Engineer: The target is a SHOCT-like domain-containing protein from Ruminobacter, possibly just one domain of it: MNELMTAPTTDEIIRNAQYHQAQRVVELLLSKGLITPVEYEKITDINRMTYHPFLEEILPKQVDISVD

The starting design is an 87-residue minibinder: SEETERRIEAIQEVLEEFAEEVEDLTLEQISNLADTIRENIRSIQENSEGLSPRVRRIAILVLRLMLRYLEKLEEELEEEEEEEEED

Backbone model:
Amino acid sequence: MNELMTAPTTDEIIRNAQYHQAQRVVELLLSKGLITPVEYEKITDINRMTYHPFLEEILPKQVDISVD
Amino acid sequence: SEETERRIEAIQEVLEEFAEEVEDLTLEQISNLADTIRENIRSIQENSEGLSPRVRRIAILVLRLMLRYLEKLEEELEEEEEEEEED
């Protein structure tokens, strides 16, 4: 019974990190005006299909996750 | 044209910001990031039917420039290590 309990698998962790690396590029493109918000979302959909992040479609870091 | 100049400046700014972020990485981390970017390019090429051709080309252009930068940095770091062993 020394299995890691239901934590994300190593592959899921790696792909989640790769997704955020890819999204960093897309965010740079948006912030510098190279793409529009609609185009940002379309590329984001491609990145979700490629990397399968286990966090929701947008990591809710911008959502205030205050600890009560 | 003005649009072209603005686009070039924006691409340069993206690459400069990227370059700053990767200067602290190890060679292994740079190699892993390059692999991620290669996969990102392939995925966009294969799944870009919903993207306009302009956006597809811009995204792939920037990713290829980033990839080339990582490959050059990797090569230069390896060469620096080899040249310093004379003493």

How does it sit?

Analyst: The structures and outcomes here all come from computation, not measurement. Binder helix 1 lies against the target's R24, L28, K32 and L34. Helix 2 runs along the target's Q18, Q21 and I46 through Y51, and the following loop sets binder L51 against target K42, I43 and I46. Helix 3 covers target V25, L29, L34 and E39.

Engineer: What does N40D+L51Y do?

Analyst: Predicted binding is far weaker, with no reliable pose. Binder N40 hydrogen-bonds to target N47 and Y51, and aspartate cannot donate as its amide can. Tyrosine may also crowd the site binder L51 fills.

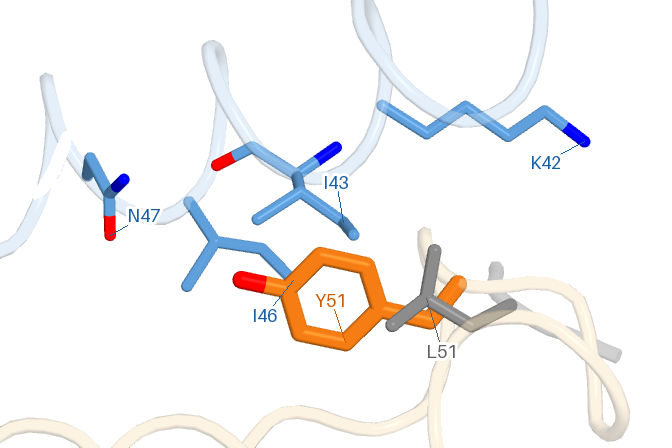
L51Y, laid onto the earlier design's pose near target K42, I43 and I46, with the old side chain gray, the new orange and the target blue. In every panel, a dashed line is a polar contact in that particular model; only those that persist from model to model count as bonds in the text.

Engineer: And E39M+N40Q?

Analyst: This is predicted to improve binding and becomes the working design. Binder M39 keeps glutamate's contact with target T50 and adds Y51, a plausible partner for a nonpolar chain. The longer Q40 retains asparagine's hydrogen bonds and reaches the backbone of target A22. Either mutation could be responsible.

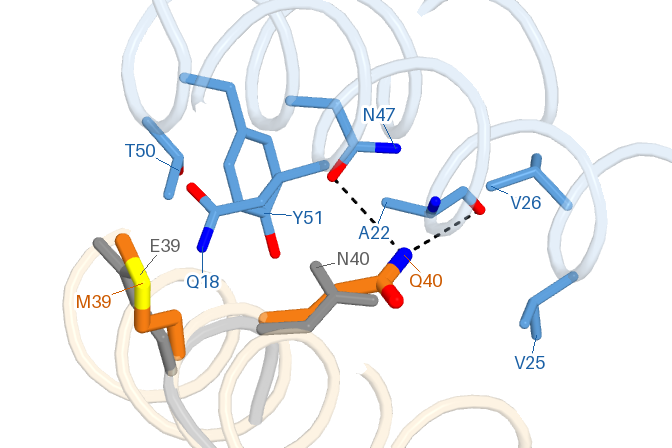
N40Q and E39M with target A22, N47, T50 and Y51.

Engineer: What about Q40M+L51Q+M66Y?

Analyst: It ranks far lower, and its placement is uncertain. Methionine removes binder Q40's hydrogen-bonding amide, glutamine puts a polar group by target I43, and tyrosine adds bulk by target V25. Their effects cannot be separated.

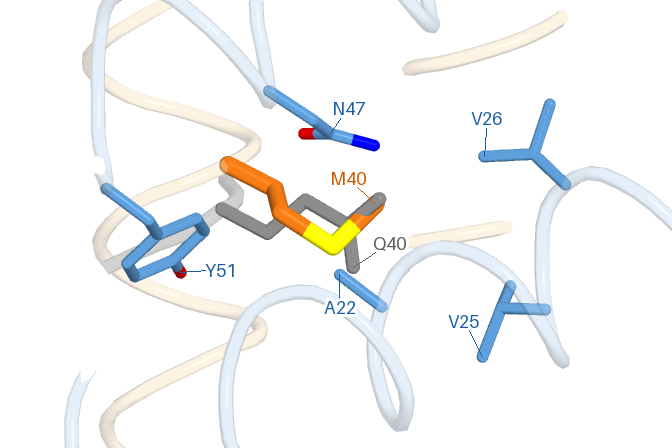
Q40M with target A22, N47 and Y51.

Engineer: How does A10V+V55P+A59G fare?

Analyst: It is predicted to impair binding severely, leaving no trustworthy pose. Valine may crowd target K32 and L34, where binder A10 rests. Proline and glycine could destabilize helix 3 near target E39 and L29.

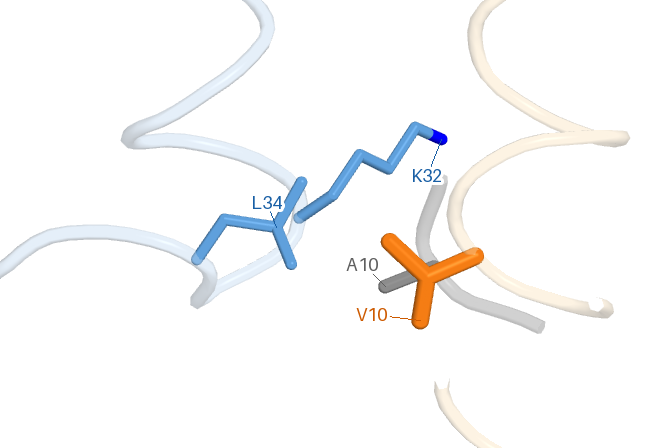
A10V, laid onto the earlier design's pose, with target K32 and L34.

Engineer: And E13A+G50M?

Analyst: Predicted binding is stronger, so both mutations join the working design. Binder A13 still touches target K32 but gives up glutamate's salt bridge. At the end of helix 2, G50 only grazes target K42, whereas methionine lies against I46. That added hydrophobic contact may explain the gain.

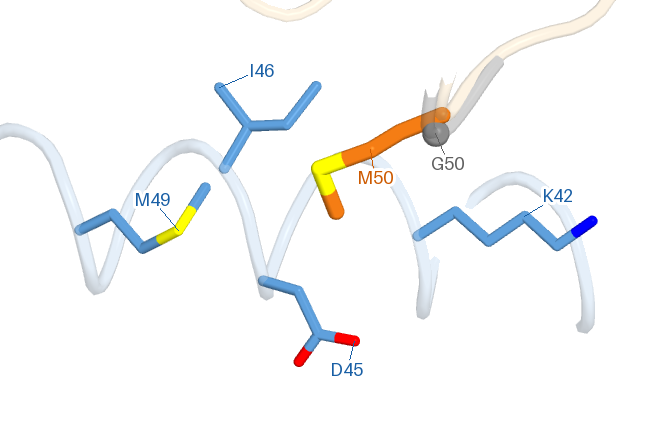
G50M with target K42, I46 and M49.

Engineer: What happens with Q40L+I44M+V62S?

Analyst: The design ranks lower. Binder L40 trades hydrogen bonds for contact with target V25 and V26, and binder T36 loses target Q18 and Y51. Binder M44 gains contact with target I43, but serine at 62 largely abandons valine's contact with target L29. The losses apparently outweigh the gains.

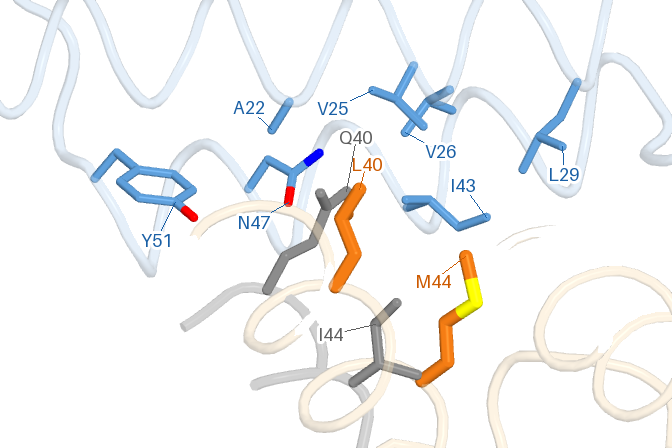
Q40L and I44M with target V25, V26, I43 and Y51.

Engineer: What about V14I+M39K+M66Y?

Analyst: Predicted binding is essentially unchanged, and the working design stays. The larger I14 adds target L29, while binder I11 and A13 lose target L34 and K32. Binder K39 still lies on target T50 and Y51, presumably through its aliphatic stem, and Y66 keeps target V25.

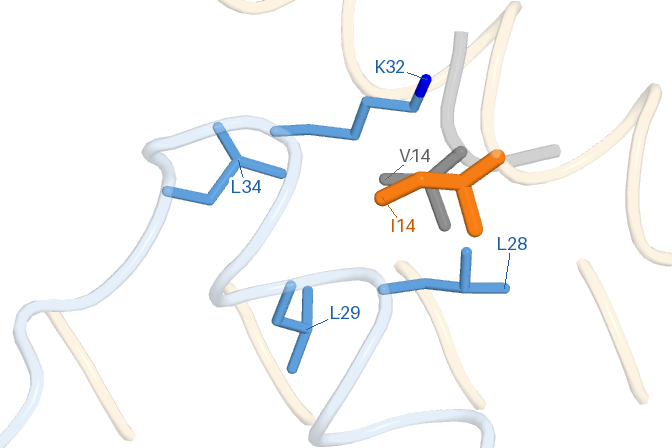
V14I with target L28, L29 and K32.

Engineer: And A10G+E21D?

Analyst: It ranks about level. Glycine loosens alanine's contact with target K32 and L34, while the shorter acid at binder position 21 preserves the salt bridge to target R24. Neither mutation is kept.

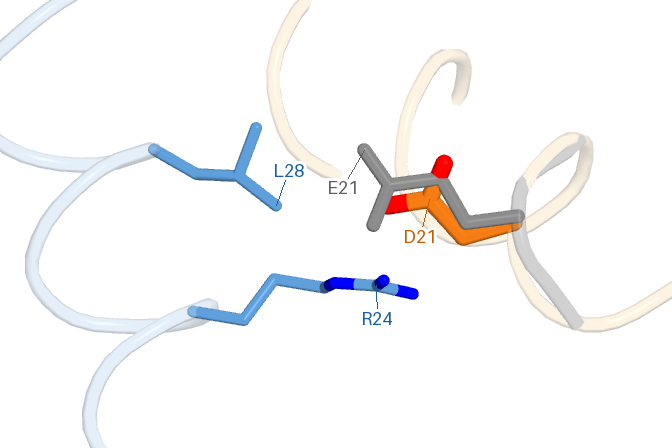
E21D with target R24 and L28.

Engineer: What does I11F+I44A do?

Analyst: It is predicted to diminish binding sharply, and the pose becomes unreliable. A phenyl ring may not fit where binder I11 meets target L34. Binder I44 only brushes target I46, so shrinking it might instead disturb the binder's own core.

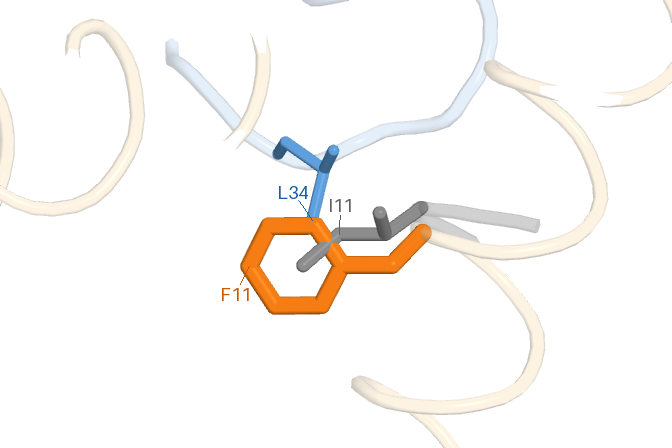
I11F with target L34.

Engineer: How about R7T+A10M+L51F?

Analyst: Predicted binding is much weaker, without a dependable pose. Binder R7 hardly contacts target L34, so I suspect the added bulk at 10, beside target K32 and L34, or at 51, beside target I43 and I46.

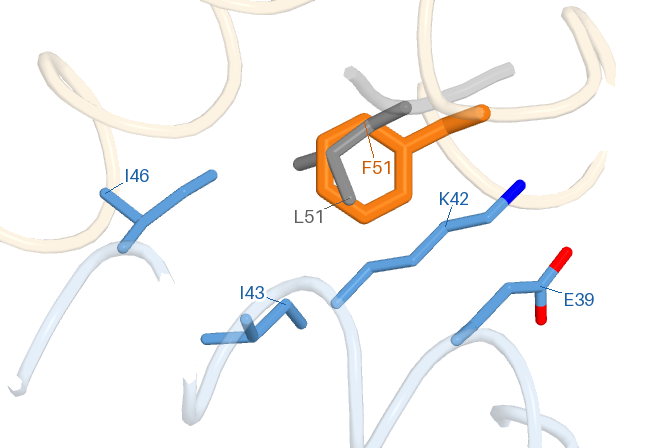
L51F with target K42, I43 and I46.

Engineer: And R7D+E17D+Q40T?

Analyst: This is predicted to boost binding and becomes the working design. Binder D7 settles onto target L34, and D17 keeps the salt bridge to target K32 while losing R24 and L28. Binder T40 gives up target A22 and N47 but retains the backbone hydrogen bond to Y51 and adds another to that residue. Binder V55 also gains target I35. No single mutation can take the credit.

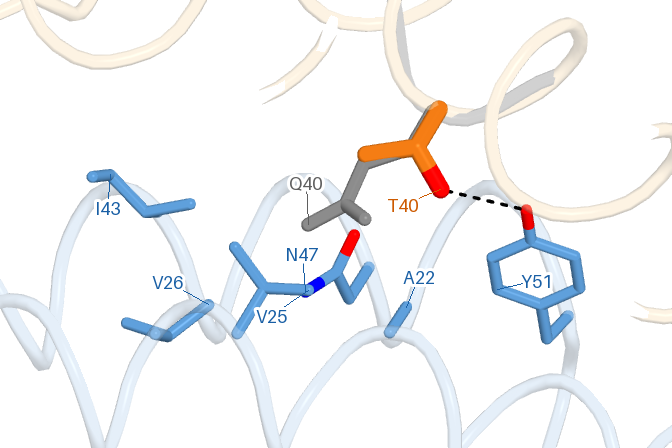
Q40T with target A22, N47 and Y51.

Engineer: What about E21D+I37V?

Analyst: The ranking holds steady, so neither is adopted. Binder D21 still pairs with target R24, and position 37 makes no lasting target contact as isoleucine or valine.

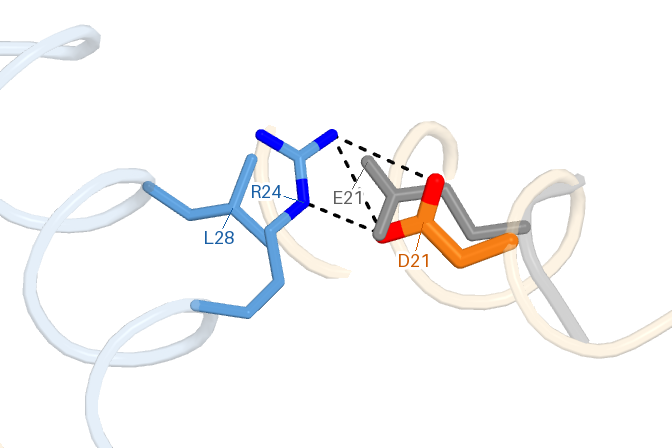
E21D with target R24 and L28.

Engineer: And E21D+V55A+M66L?

Analyst: Predicted binding stays much the same, as does the working design. The salt bridge to target R24 persists, and leucine covers target V25 as methionine does. Binder A55 loses target I35, perhaps offset by a new hydrogen bond from binder S52 to target E39.

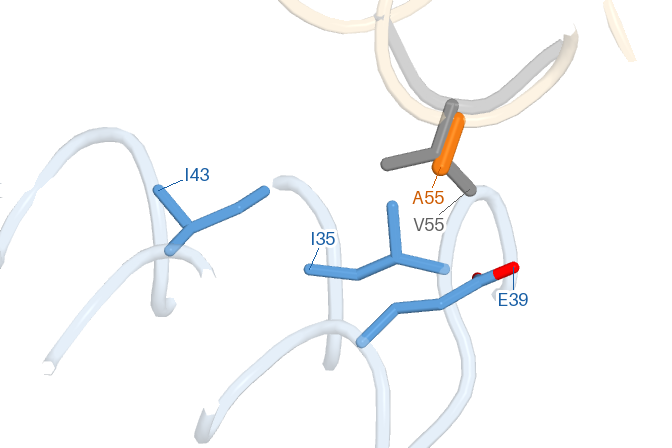
V55A with target I35, E39 and I43.

Engineer: How does E21D+L25W+E28R compare?

Analyst: It ranks alongside the working design without replacing it. Binder D21 holds target R24, the loop's new tryptophan only skims target Q21, and binder position 28 stays off the interface with either charge.

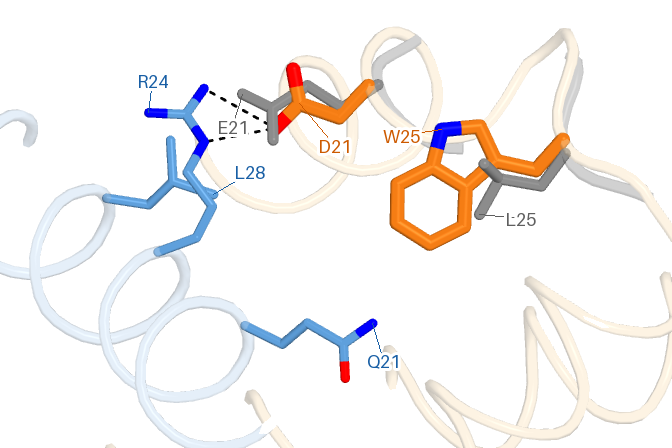
E21D and L25W with target Q21, R24 and L28.

Engineer: What about I8M+S43A?

Analyst: There is no clear change in predicted binding, so these are not kept. Binder position 8 remains away from the target. Alanine touches target T50 without serine's hydrogen bond, suggesting that bond is dispensable.

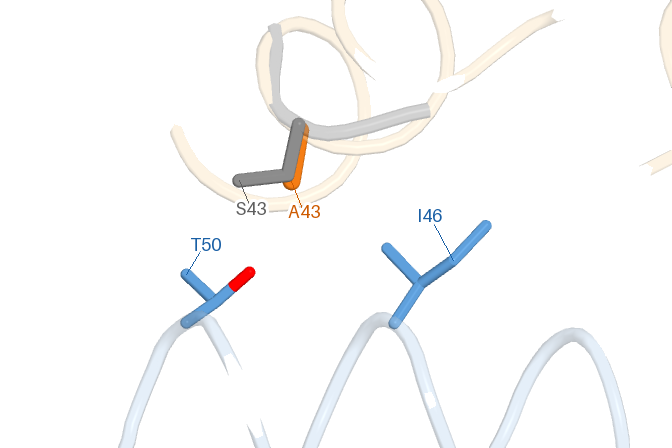
S43A with target I46 and T50.

Engineer: And A13E+E21D?

Analyst: The two designs rank similarly, and the working design stands. Binder E13 restores its salt bridge to target K32, while D21 here loses the one to R24. These changes may cancel, or both may matter little.

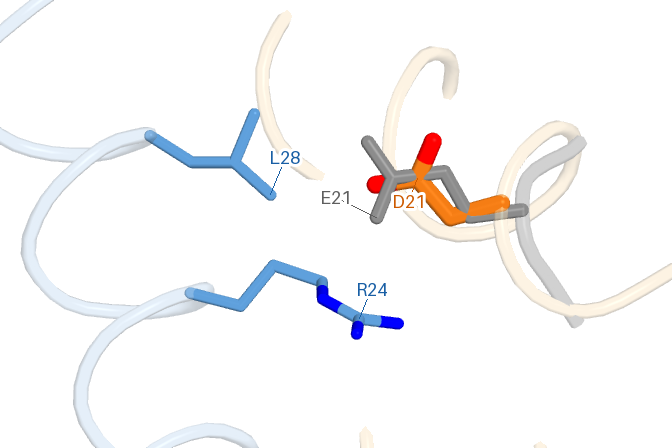
E21D with target R24 and L28.

Engineer: What does R54N+M66F do?

Analyst: It is predicted to impair binding greatly. Binder R54 hydrogen-bonds to the backbone of target L34, which the shorter asparagine no longer reaches. Phenylalanine keeps methionine's contact with target V25, but nearby binder L63 loses its own. Since tyrosine at 66 is tolerated in an earlier design, losing arginine seems the likelier cause.

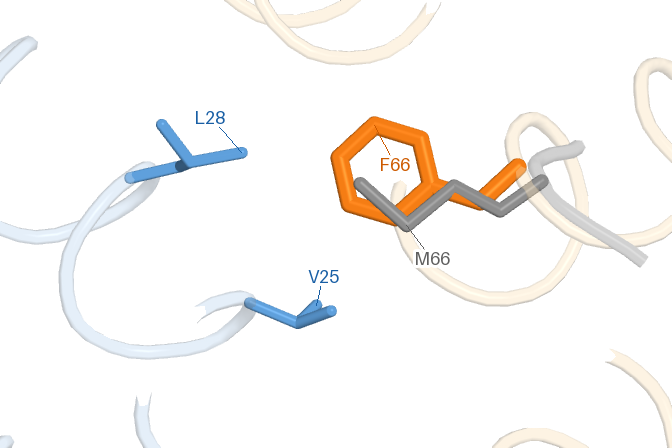
M66F with target V25 and L28.

Engineer: Which design is best overall?

Analyst: The one differing from the start by R7D+E13A+E17D+E39M+N40T+G50M, which ranks far higher and has a confidently predicted interface: SEETERDIEAIQAVLEDFAEEVEDLTLEQISNLADTIRMTIRSIQENSEMLSPRVRRIAILVLRLMLRYLEKLEEELEEEEEEEEED

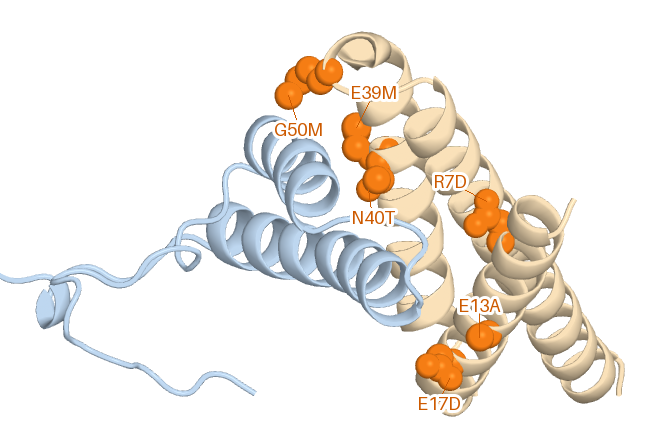
The final complex, with the target pale blue, the binder pale orange and side chains that differ from the start as orange spheres.

Engineer: So what does this target want from a binder?

Analyst: The predictions favor nonpolar cover for the target's V25, L28, L29 and L34, supplied by binder A10, I11, V14, I58, V62, L63 and M66. They favor leucine at binder 51 and methionine at 50 against target I46, and a long side chain at 39 over target T50 and Y51. Binder 40 does best with a neutral hydrogen-bonding residue, threonine or glutamine, with binder T36 also bonding to target Y51. Binder R54 appears worth keeping for the target's L34 backbone, and acids at 17 and 21 complement target K32 and R24.

Designs fare poorly when they enlarge binder 10 or 11, replace L51, put an acidic or nonpolar residue at 40, or bring proline and glycine into helix 3. Each of those comes with other mutations, so these cautions are inferences.